# Substitutions in a minibinder against acyl-homoserine-lactone synthase

Target, acyl-homoserine-lactone synthase from Enterobacteriaceae: MCSAIEFFISNHNDLHPGLARELYALRKKTFHERLEWKVECEDNQERDQFDNANTTYLMGMSEGQLFCGARFIDAKHPTMTDEIFYQYFNNISLPKNIPCCEITRLFLDKARRRRGKFTHSPRQ

Starting binder, 68 residues: QPLLFFIVFGDEPFRFSSDDEDDFEEFLRRILGDDDDEEDRRDRRRLVVAIRAAAARINNGITTFRIQ

Co-folded model of the target and the binder:
Amino acid sequence: MCSAIEFFISNHNDLHPGLARELYALRKKTFHERLEWKVECEDNQERDQFDNANTTYLMGMSEGQLFCGARFIDAKHPTMTDEIFYQYFNNISLPKNIPCCEITRLFLDKARRRRGKFTHSPRQ
Amino acid sequence: QPLLFFIVFGDEPFRFSSDDEDDFEEFLRRILGDDDDEEDRRDRRRLVVAIRAAAARINNGITTFRIQ
Repeated sequence: MCSAIEFFISNHNDLHPGLARELYALRKKTFHERLEWKVECEDNQERDQFDNANTTYLMGMSEGQLFCGARFIDAKHPTMTDEIFYQYFNNISLPKNIPCCEITRLFLDKARRRRGKFTHSPRQ
Repeated sequence: QPLLFFIVFGDEPFRFSSDDEDDFEEFLRRILGDDDDEEDRRDRRRLVVAIRAAAARINNGITTFRIQ
């Protein structure tokens, strides 16, 4: 009876607009509202300069409902570590000459996961 | 050749290697919160696998796929 999880990745530019809006809304719910991080929000969406053509998203779905996500950028591109945090972490920079990814905005919304678990009735 | 990935949570990057799965799983347990039941633990373990699979595929230029 417990629903299976599906994970997908999608490049920023190929991400369906409806799914993108849901992803950015869940990021706002998680990072701005719950964790109280100082993040930029507009139109009920948390986005920043690292949501761009170099970005790939991992998304976790339960019963067609998004509940989990993470943002990937290959370290050969501009990253949060190198662009925002370099002044706070002396000698910490992502390597450019070996395979390396930066992962940011990692979340898993347990309430939405459990809502999917409880909506298995075929007639609603 | 190992794949490195850095997870930024809050204002700190944390370094992981594709060869160091136990430290990565414990990190996720800490930042995602305690498991309430076995399904939470299974979900976290599936996420560990999915992240590693995603990183590997992105490194090979594959940016759209379903992870089993």

The binder's first strand pairs with the target's backbone at Cys101 and Ile103, while its third strand and adjoining loops pair with target Phe7, Ile9 and Asn11. Between them, the binder's second helix lies across target Phe7, Leu58 and Phe72, and nearby binder aspartates face target Lys110, Arg113 and Arg114.

All structures and outcomes here come from computation, with no affinity measured. Each design modifies the incumbent, the best design so far, and is compared with it.

## Design 1: G33E and T64I

Binder Gly33, in a loop, grazes target Lys110. Thr64, on the third strand, brushes target Ile9, Ser10, Asn11 and Asp14. What do an acid and a hydrocarbon do in their places?

Result: The modelled interaction gets weaker, and the starting design stays. Glu33 gains a salt bridge to target Arg34, but Ile64 only skims target Ile9. Removing a hydroxyl from mostly polar surroundings may outweigh the new charge pair.

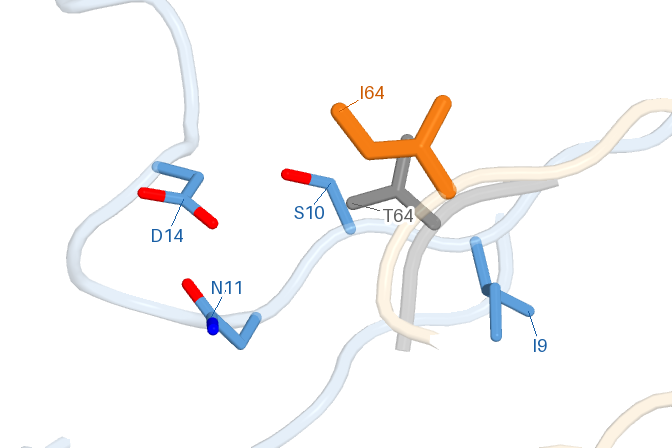
T64I beside target Ile9, Ser10, Asn11 and Asp14, with the old side chain gray, the new one orange and target residues blue. Only one of the repeated predictions is pictured each time, with dashes for its possible hydrogen bonds; the discussion ignores those that don't recur across predictions.

## Design 2: G33S and I58W

Binder Gly33 lies near target Lys110, and Ile58, in the second helix, rests on target Thr56 and Phe72. How do serine and tryptophan fare?

Result: This design comes out far behind in the prediction. Ser33 hydrogen-bonds to target Lys110, and Trp58 extends to target Ile73, Asp74 and Cys101. The large ring may crowd the helix, or the loop may need glycine's flexibility.

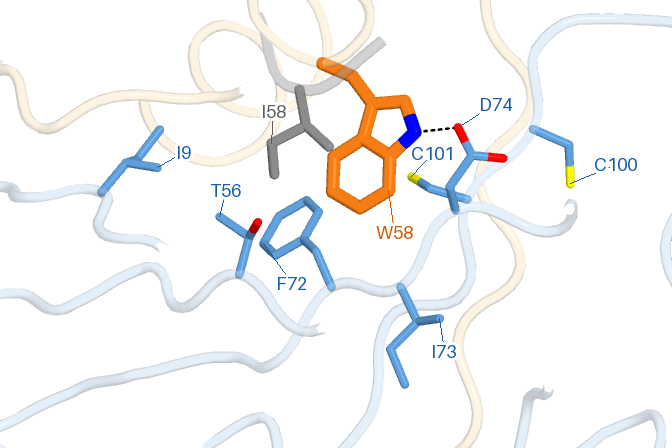
I58W among target Thr56, Phe72, Ile73, Asp74 and Cys101.

## Design 3: F6E and A55K

Binder Phe6, on the first strand, lies against target Leu94, Pro95 and Cys100. Helical Ala55 is just within reach of target Phe72 and Cys101. What follows when both become charged?

Result: The pair is expected to hurt. Glu6 preserves the strand pairing but packs only against target Leu94, while Lys55 meets target Cys101. Neither finds an opposite charge, which probably makes shedding water costly.

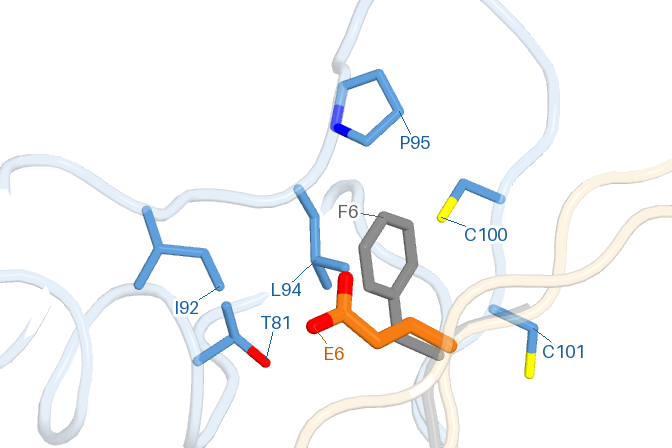
F6E near target Leu94, Pro95 and Cys100.

## Design 4: I31K and R46L

Binder Ile31, in the first helix, contacts target Leu106. Arg46, in the second, leans on target Phe7 and hydrogen-bonds to the backbone of target Ile5. How much do these contacts matter?

Result: The prediction is essentially unchanged, so the incumbent stays. Lys31 has no lasting target contact, and Leu46 only grazes its neighbours. Both original side chains seem dispensable, though binder Leu32 may compensate by taking over target Leu106.

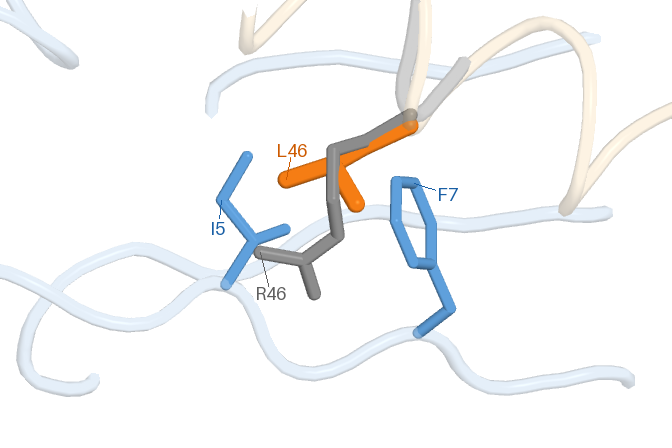
R46L beside target Ile5 and Phe7.

## Design 5: L4K and D43Q

Binder Leu4, on the first strand, touches target Ile98 and Cys100. Helical Asp43 touches target Ile5 and forms a salt bridge with target Arg113. What happens when one gains a charge and the other loses one?

Result: The modelled interaction holds about level, and neither substitution is kept. Lys4 retains the packing, presumably through its long hydrocarbon stem, though its backbone hydrogen bonds lapse. Gln43 gives up the salt bridge, but binder Asp40 now pairs with target Arg113, perhaps covering the loss.

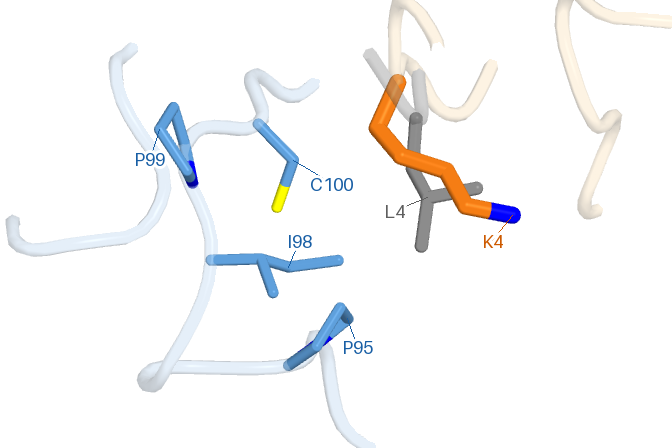
L4K beside target Ile98, Pro99 and Cys100.

## Design 6: A54P and T64I

Binder Ala54, within the second helix, sits against target Ile9 and Phe72, while Thr64 lies loosely beside target Ser10 and Asn11. What do proline and isoleucine bring?

Result: They are predicted to destabilize the complex greatly. Pro54 adds target Leu58 and Ile64 reaches target Phe8, but binder Leu47 and Ile51 each lose a contact. Proline cannot donate a helical hydrogen bond and may distort this face, although T64I could share the blame.

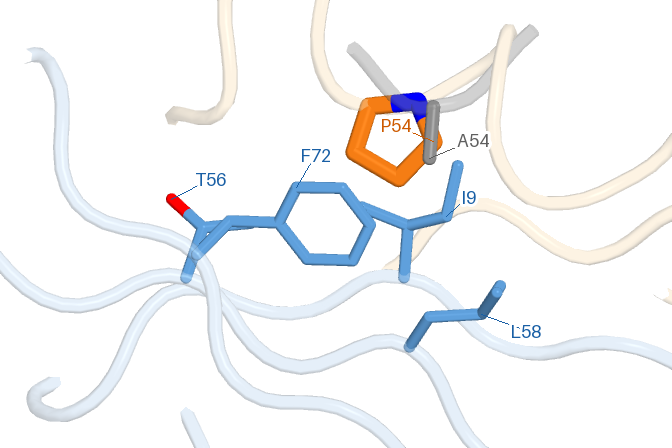
A54P facing target Ile9, Leu58 and Phe72.

## Design 7: F6A and F65A

Binder Phe6 covers target Leu94, Pro95 and Cys100, and Phe65, on the third strand, rests against target Ile9. What is the effect of removing both rings?

Result: The modelled interaction gets stronger, and this design becomes the incumbent. Both alanines keep their backbone hydrogen bonds. Ala6 gives up the side-chain packing, while Ala65 still touches target Ile9. Binder Arg15 now bonds to the backbone of target Ser93, and binder Thr63 meets target Thr56. Less bulk may let the strands settle better, though neither substitution can be credited alone.

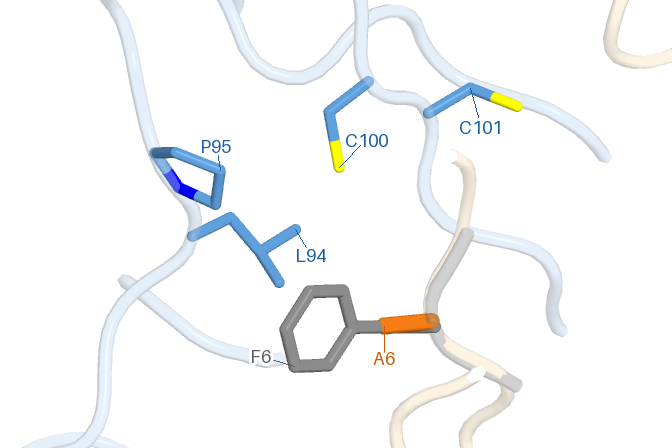
F6A next to target Leu94, Pro95 and Cys100.

## Design 8: L3K and A6D

Binder Leu3, in the opening loop, skims target Pro99 and Cys100. Ala6 bonds through its backbone to target Cys101 and Ile103. How do charges fare here?

Result: The design falls behind in the prediction, leaving the double-alanine incumbent in place. Lys3 only brushes target Pro99, and Asp6 presses against target Leu94. As with glutamate earlier, an acid at position 6 may be ill suited to this nonpolar patch.

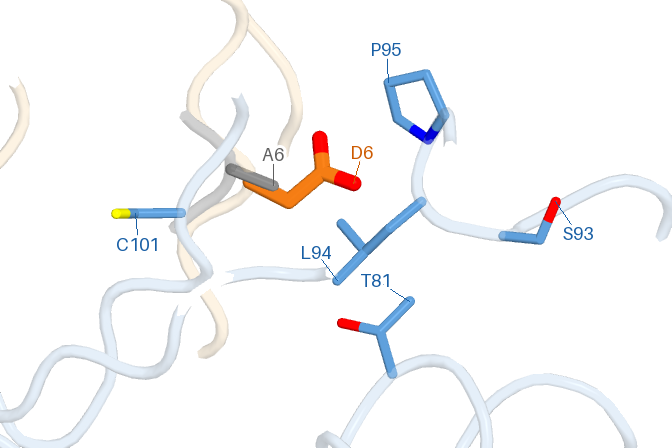
A6D near target Leu94, Pro95 and Cys101.

## Design 9: A54K and N59H

In the binder's second helix, Ala54 now contacts target Leu58 and Phe72, and Asn59 contacts target Pro99 and Cys100. What do larger side chains do?

Result: The pair is expected to hurt badly. Lys54 lies among target Ile9, Thr56 and Phe72, His59 keeps only target Pro99, and binder Thr63 loses its backbone bond to target Asn11. A long, charged residue probably fits poorly where alanine tucks under the helix.

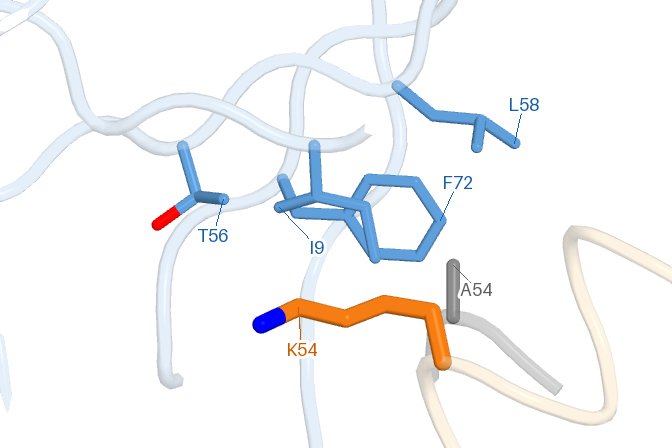
A54K among target Ile9, Thr56, Leu58 and Phe72.

## Design 10: I7V and V8I

On the first strand, binder Ile7 touches target Ile103, and Val8 touches target Phe85, Glu102 and Thr104. What comes of swapping them?

Result: The swap is predicted to stabilize the complex and joins F6A and F65A in the new incumbent. Val7 still meets target Ile103. Ile8 keeps target Phe85, Thr104 and its backbone bond, while leaving target Glu102. Both residues remain beta-branched, which suits a strand. A subtly better fit is plausible, but the contacts do not explain the gain.

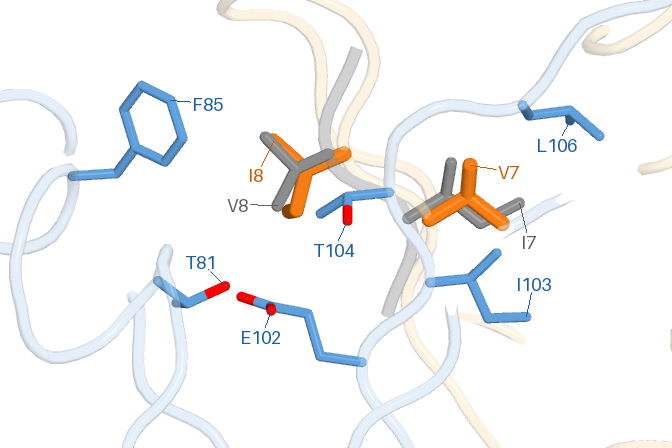
I7V and V8I against target Phe85, Glu102, Ile103 and Thr104.

## Design 11: I51L and T64N

Binder Ile51, in the second helix, contacts target Leu106, and Thr64 lightly touches target Ser10, Asn11 and Asp14. What do leucine and asparagine change?

Result: The prediction scarcely moves, and the incumbent stays. Leu51 adds target Leu58, Phe72 and Ile103, while Asn64 hydrogen-bonds to all three polar neighbours. Binder Ala54 loses target Leu58, so the packing may just be redistributed, and exposed hydrogen bonds may merely replace bonds to water.

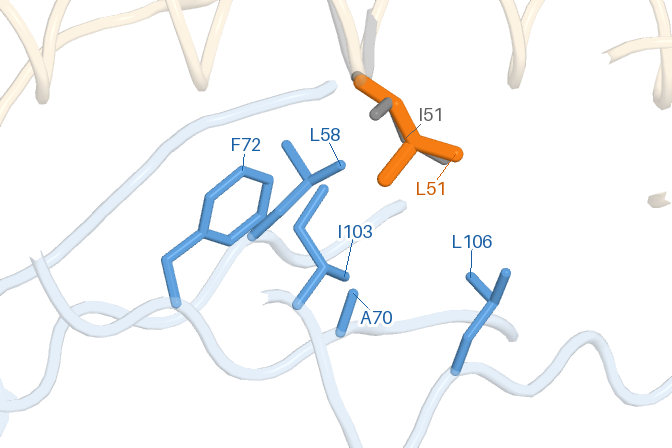
I51L among target Leu58, Phe72, Ile103 and Leu106.

## Design 12: L3V and I51L

Binder Leu3 now nestles against target Pro95 and Cys100, and Ile51 against target Leu106. How does I51L fare alongside a shorter residue at position 3?

Result: The modelled interaction weakens. Leu51 makes the same wider contacts as before, but Val3 only grazes target Pro99. Valine's shorter reach is the likelier cause, since I51L also appears in a neutral design.

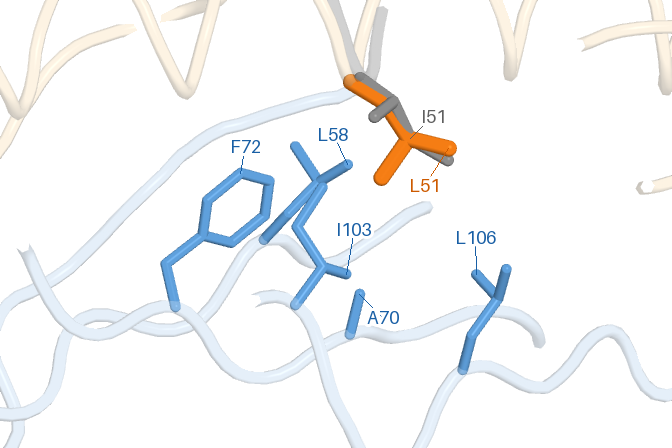
I51L with target Leu58, Phe72, Ile103 and Leu106 around it.

## Design 13: L3V and R57L

Binder Leu3 touches target Pro95 and Cys100, while helical Arg57 hardly reaches target Ile9. What does this pairing do?

Result: It is expected to hurt. Leu57 packs against target Ile9, but Val3 again loses both of leucine's contacts. Two setbacks sharing L3V suggest that leucine's length matters here.

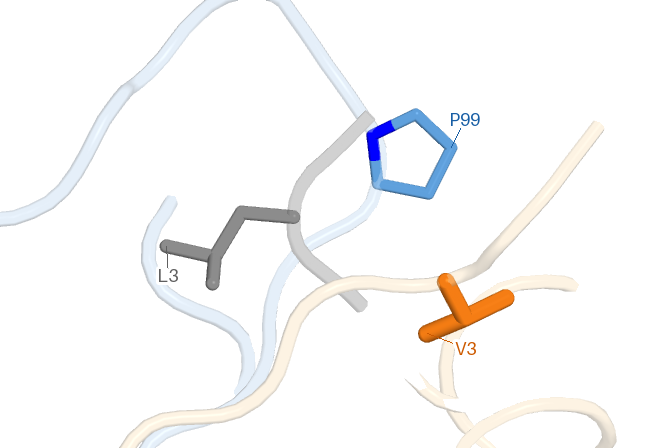
L3V near target Pro99, with the old binder laid onto the new pose.

## Design 14: L4Y and F9Y

Binder Leu4 now contributes a backbone bond to target Cys101. Phe9, further along that strand, lies against target Leu35 and Trp37. How do two tyrosines compare?

Result: The design comes out about even in the prediction and is not adopted. Tyr4 packs against target Ile98 and Cys100 but loses the backbone bond. Tyr9 keeps target Trp37 and drops Leu35. Gains and losses may cancel.

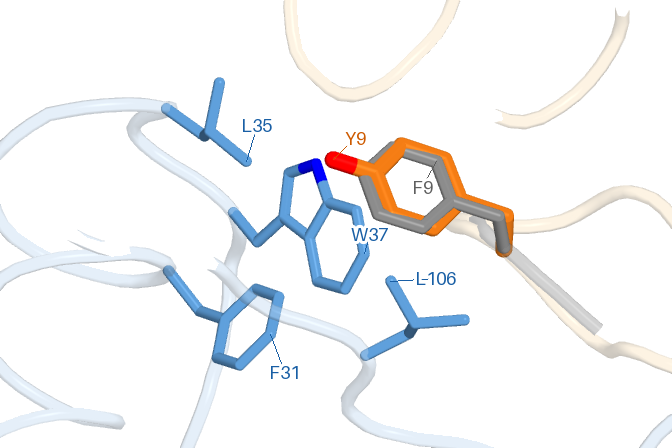
F9Y near target Leu35 and Trp37.

## Design 15: F9Y and T64N

Binder Phe9 contacts target Leu35 and Trp37, and Thr64 skirts target Ser10, Asn11 and Asp14. What happens when these two substitutions meet?

Result: Together they are predicted to destabilize the complex. Tyr9 keeps both contacts and Asn64 forms its hydrogen bonds, but binder Leu3 loses target Cys100 and binder Arg15 loses target Ser93. Each substitution appears earlier in a neutral design, and the local contacts offer no clear explanation.

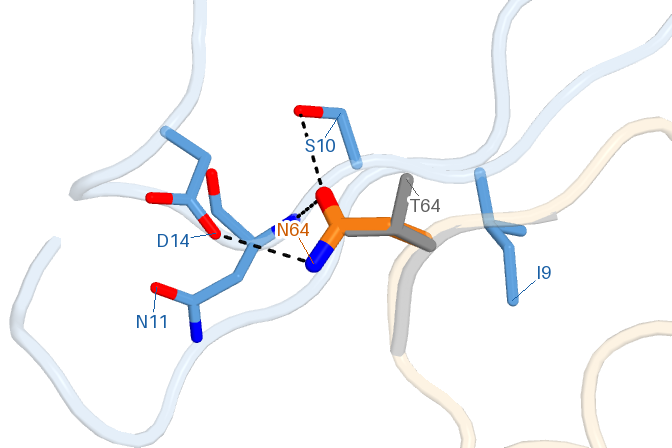
T64N beside target Ser10, Asn11 and Asp14.

## Design 16: F9N and A65I

Binder Phe9 sets its ring against target Leu35 and Trp37, while Ala65 pairs with and touches target Ile9. What if the first shrinks and the second grows?

Result: The modelled interaction gets much weaker. Asn9 bonds to the backbone of target Arg105 and Leu106 but loses target Leu35, and Ile65 gains no new partner. A small amide probably replaces the ring poorly, and renewed bulk at position 65 may add to the cost.

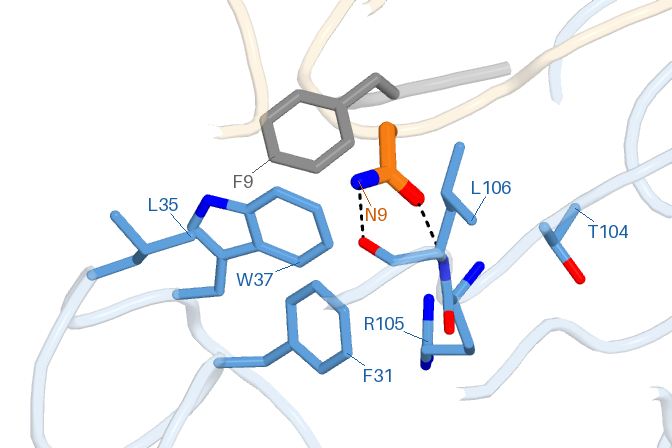
F9N among target Leu35, Trp37, Arg105 and Leu106.

## Design 17: D37H and I62F

In the binder's loops, Asp37 forms a salt bridge with target Arg114, and Ile62 skims target Ile9. What do two rings offer?

Result: This design trails the incumbent in the prediction. His37 only brushes target Arg114, and Phe62 stays as peripheral as isoleucine. The lost charge pair is a plausible cause.

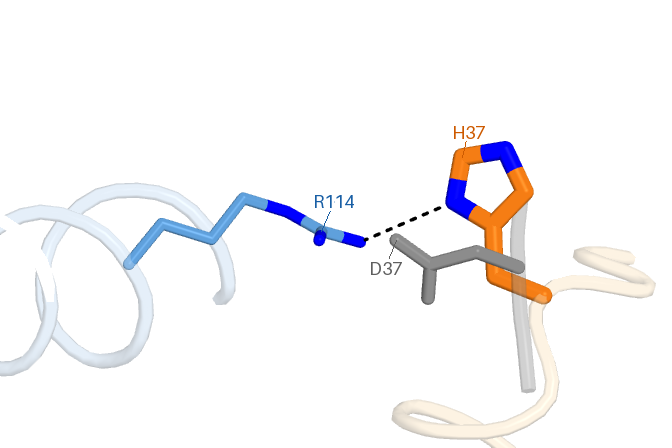
D37H beside target Arg114.

## Design 18: N59L and I67M

Binder Asn59 touches target Pro99 and Cys100 and hydrogen-bonds to the latter's backbone. Ile67, in the last loop, lies along target Phe7, Phe8 and Ile9. How do leucine and methionine fare?

Result: The pair is expected to hurt, so the incumbent stays. Met67 keeps the same partners. Leu59 adds target Asp74 and Cys101 but cannot make the side-chain hydrogen bond, and trading that bond for hydrocarbon beside an acid may be costly.

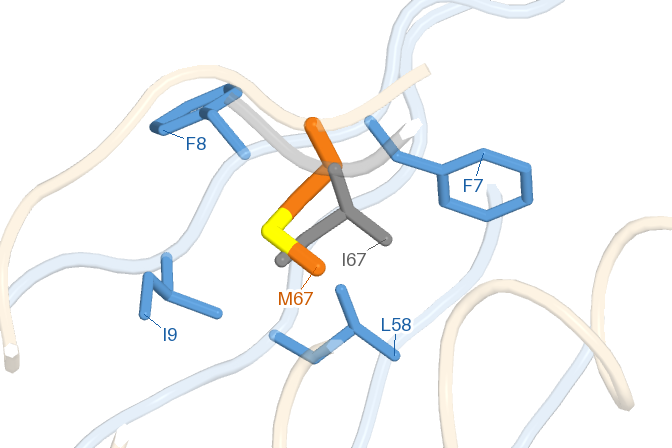
I67M along target Phe7, Phe8 and Ile9.

## The final design

Design 10 is the overall best. It carries F6A, I7V, V8I and F65A and comes out far ahead of the start, with a confidently predicted interface.

Final binder: QPLLFAVIFGDEPFRFSSDDEDDFEEFLRRILGDDDDEEDRRDRRRLVVAIRAAAARINNGITTARIQ

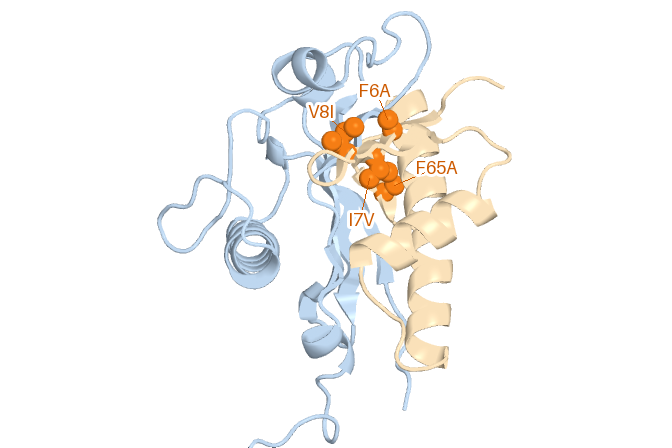
The whole final complex, with the target pale blue, the binder pale orange and side chains that differ from the start as orange spheres.

## What this target wants

The predictions favor a binder that pairs its backbone with two target strands, around Cys101 to Ile103 and Phe7 to Asn11. Along these pairings they favor alanine at binder positions 6 and 65, valine at 7 and isoleucine at 8. Because substitutions come in pairs, each single preference remains an inference.

The favored nonpolar contacts are binder Leu3 against target Pro95 and Cys100, binder Phe9 against target Leu35 and Trp37, and binder Ala54 and Ile58 over target Phe72. Among polar contacts, the predictions favor keeping binder Asn59 by the backbone of target Cys100 and binder Asp37 opposite target Arg114. Binder positions 4, 31, 43, 46 and 51 appear more tolerant.

They disfavor acids at binder position 6, valine at 3, asparagine at 9, proline or lysine at 54, tryptophan at 58 and isoleucine at 64. Extra contacts alone bring no reliable predicted gain here, and compact side chains on well-paired strands fare best.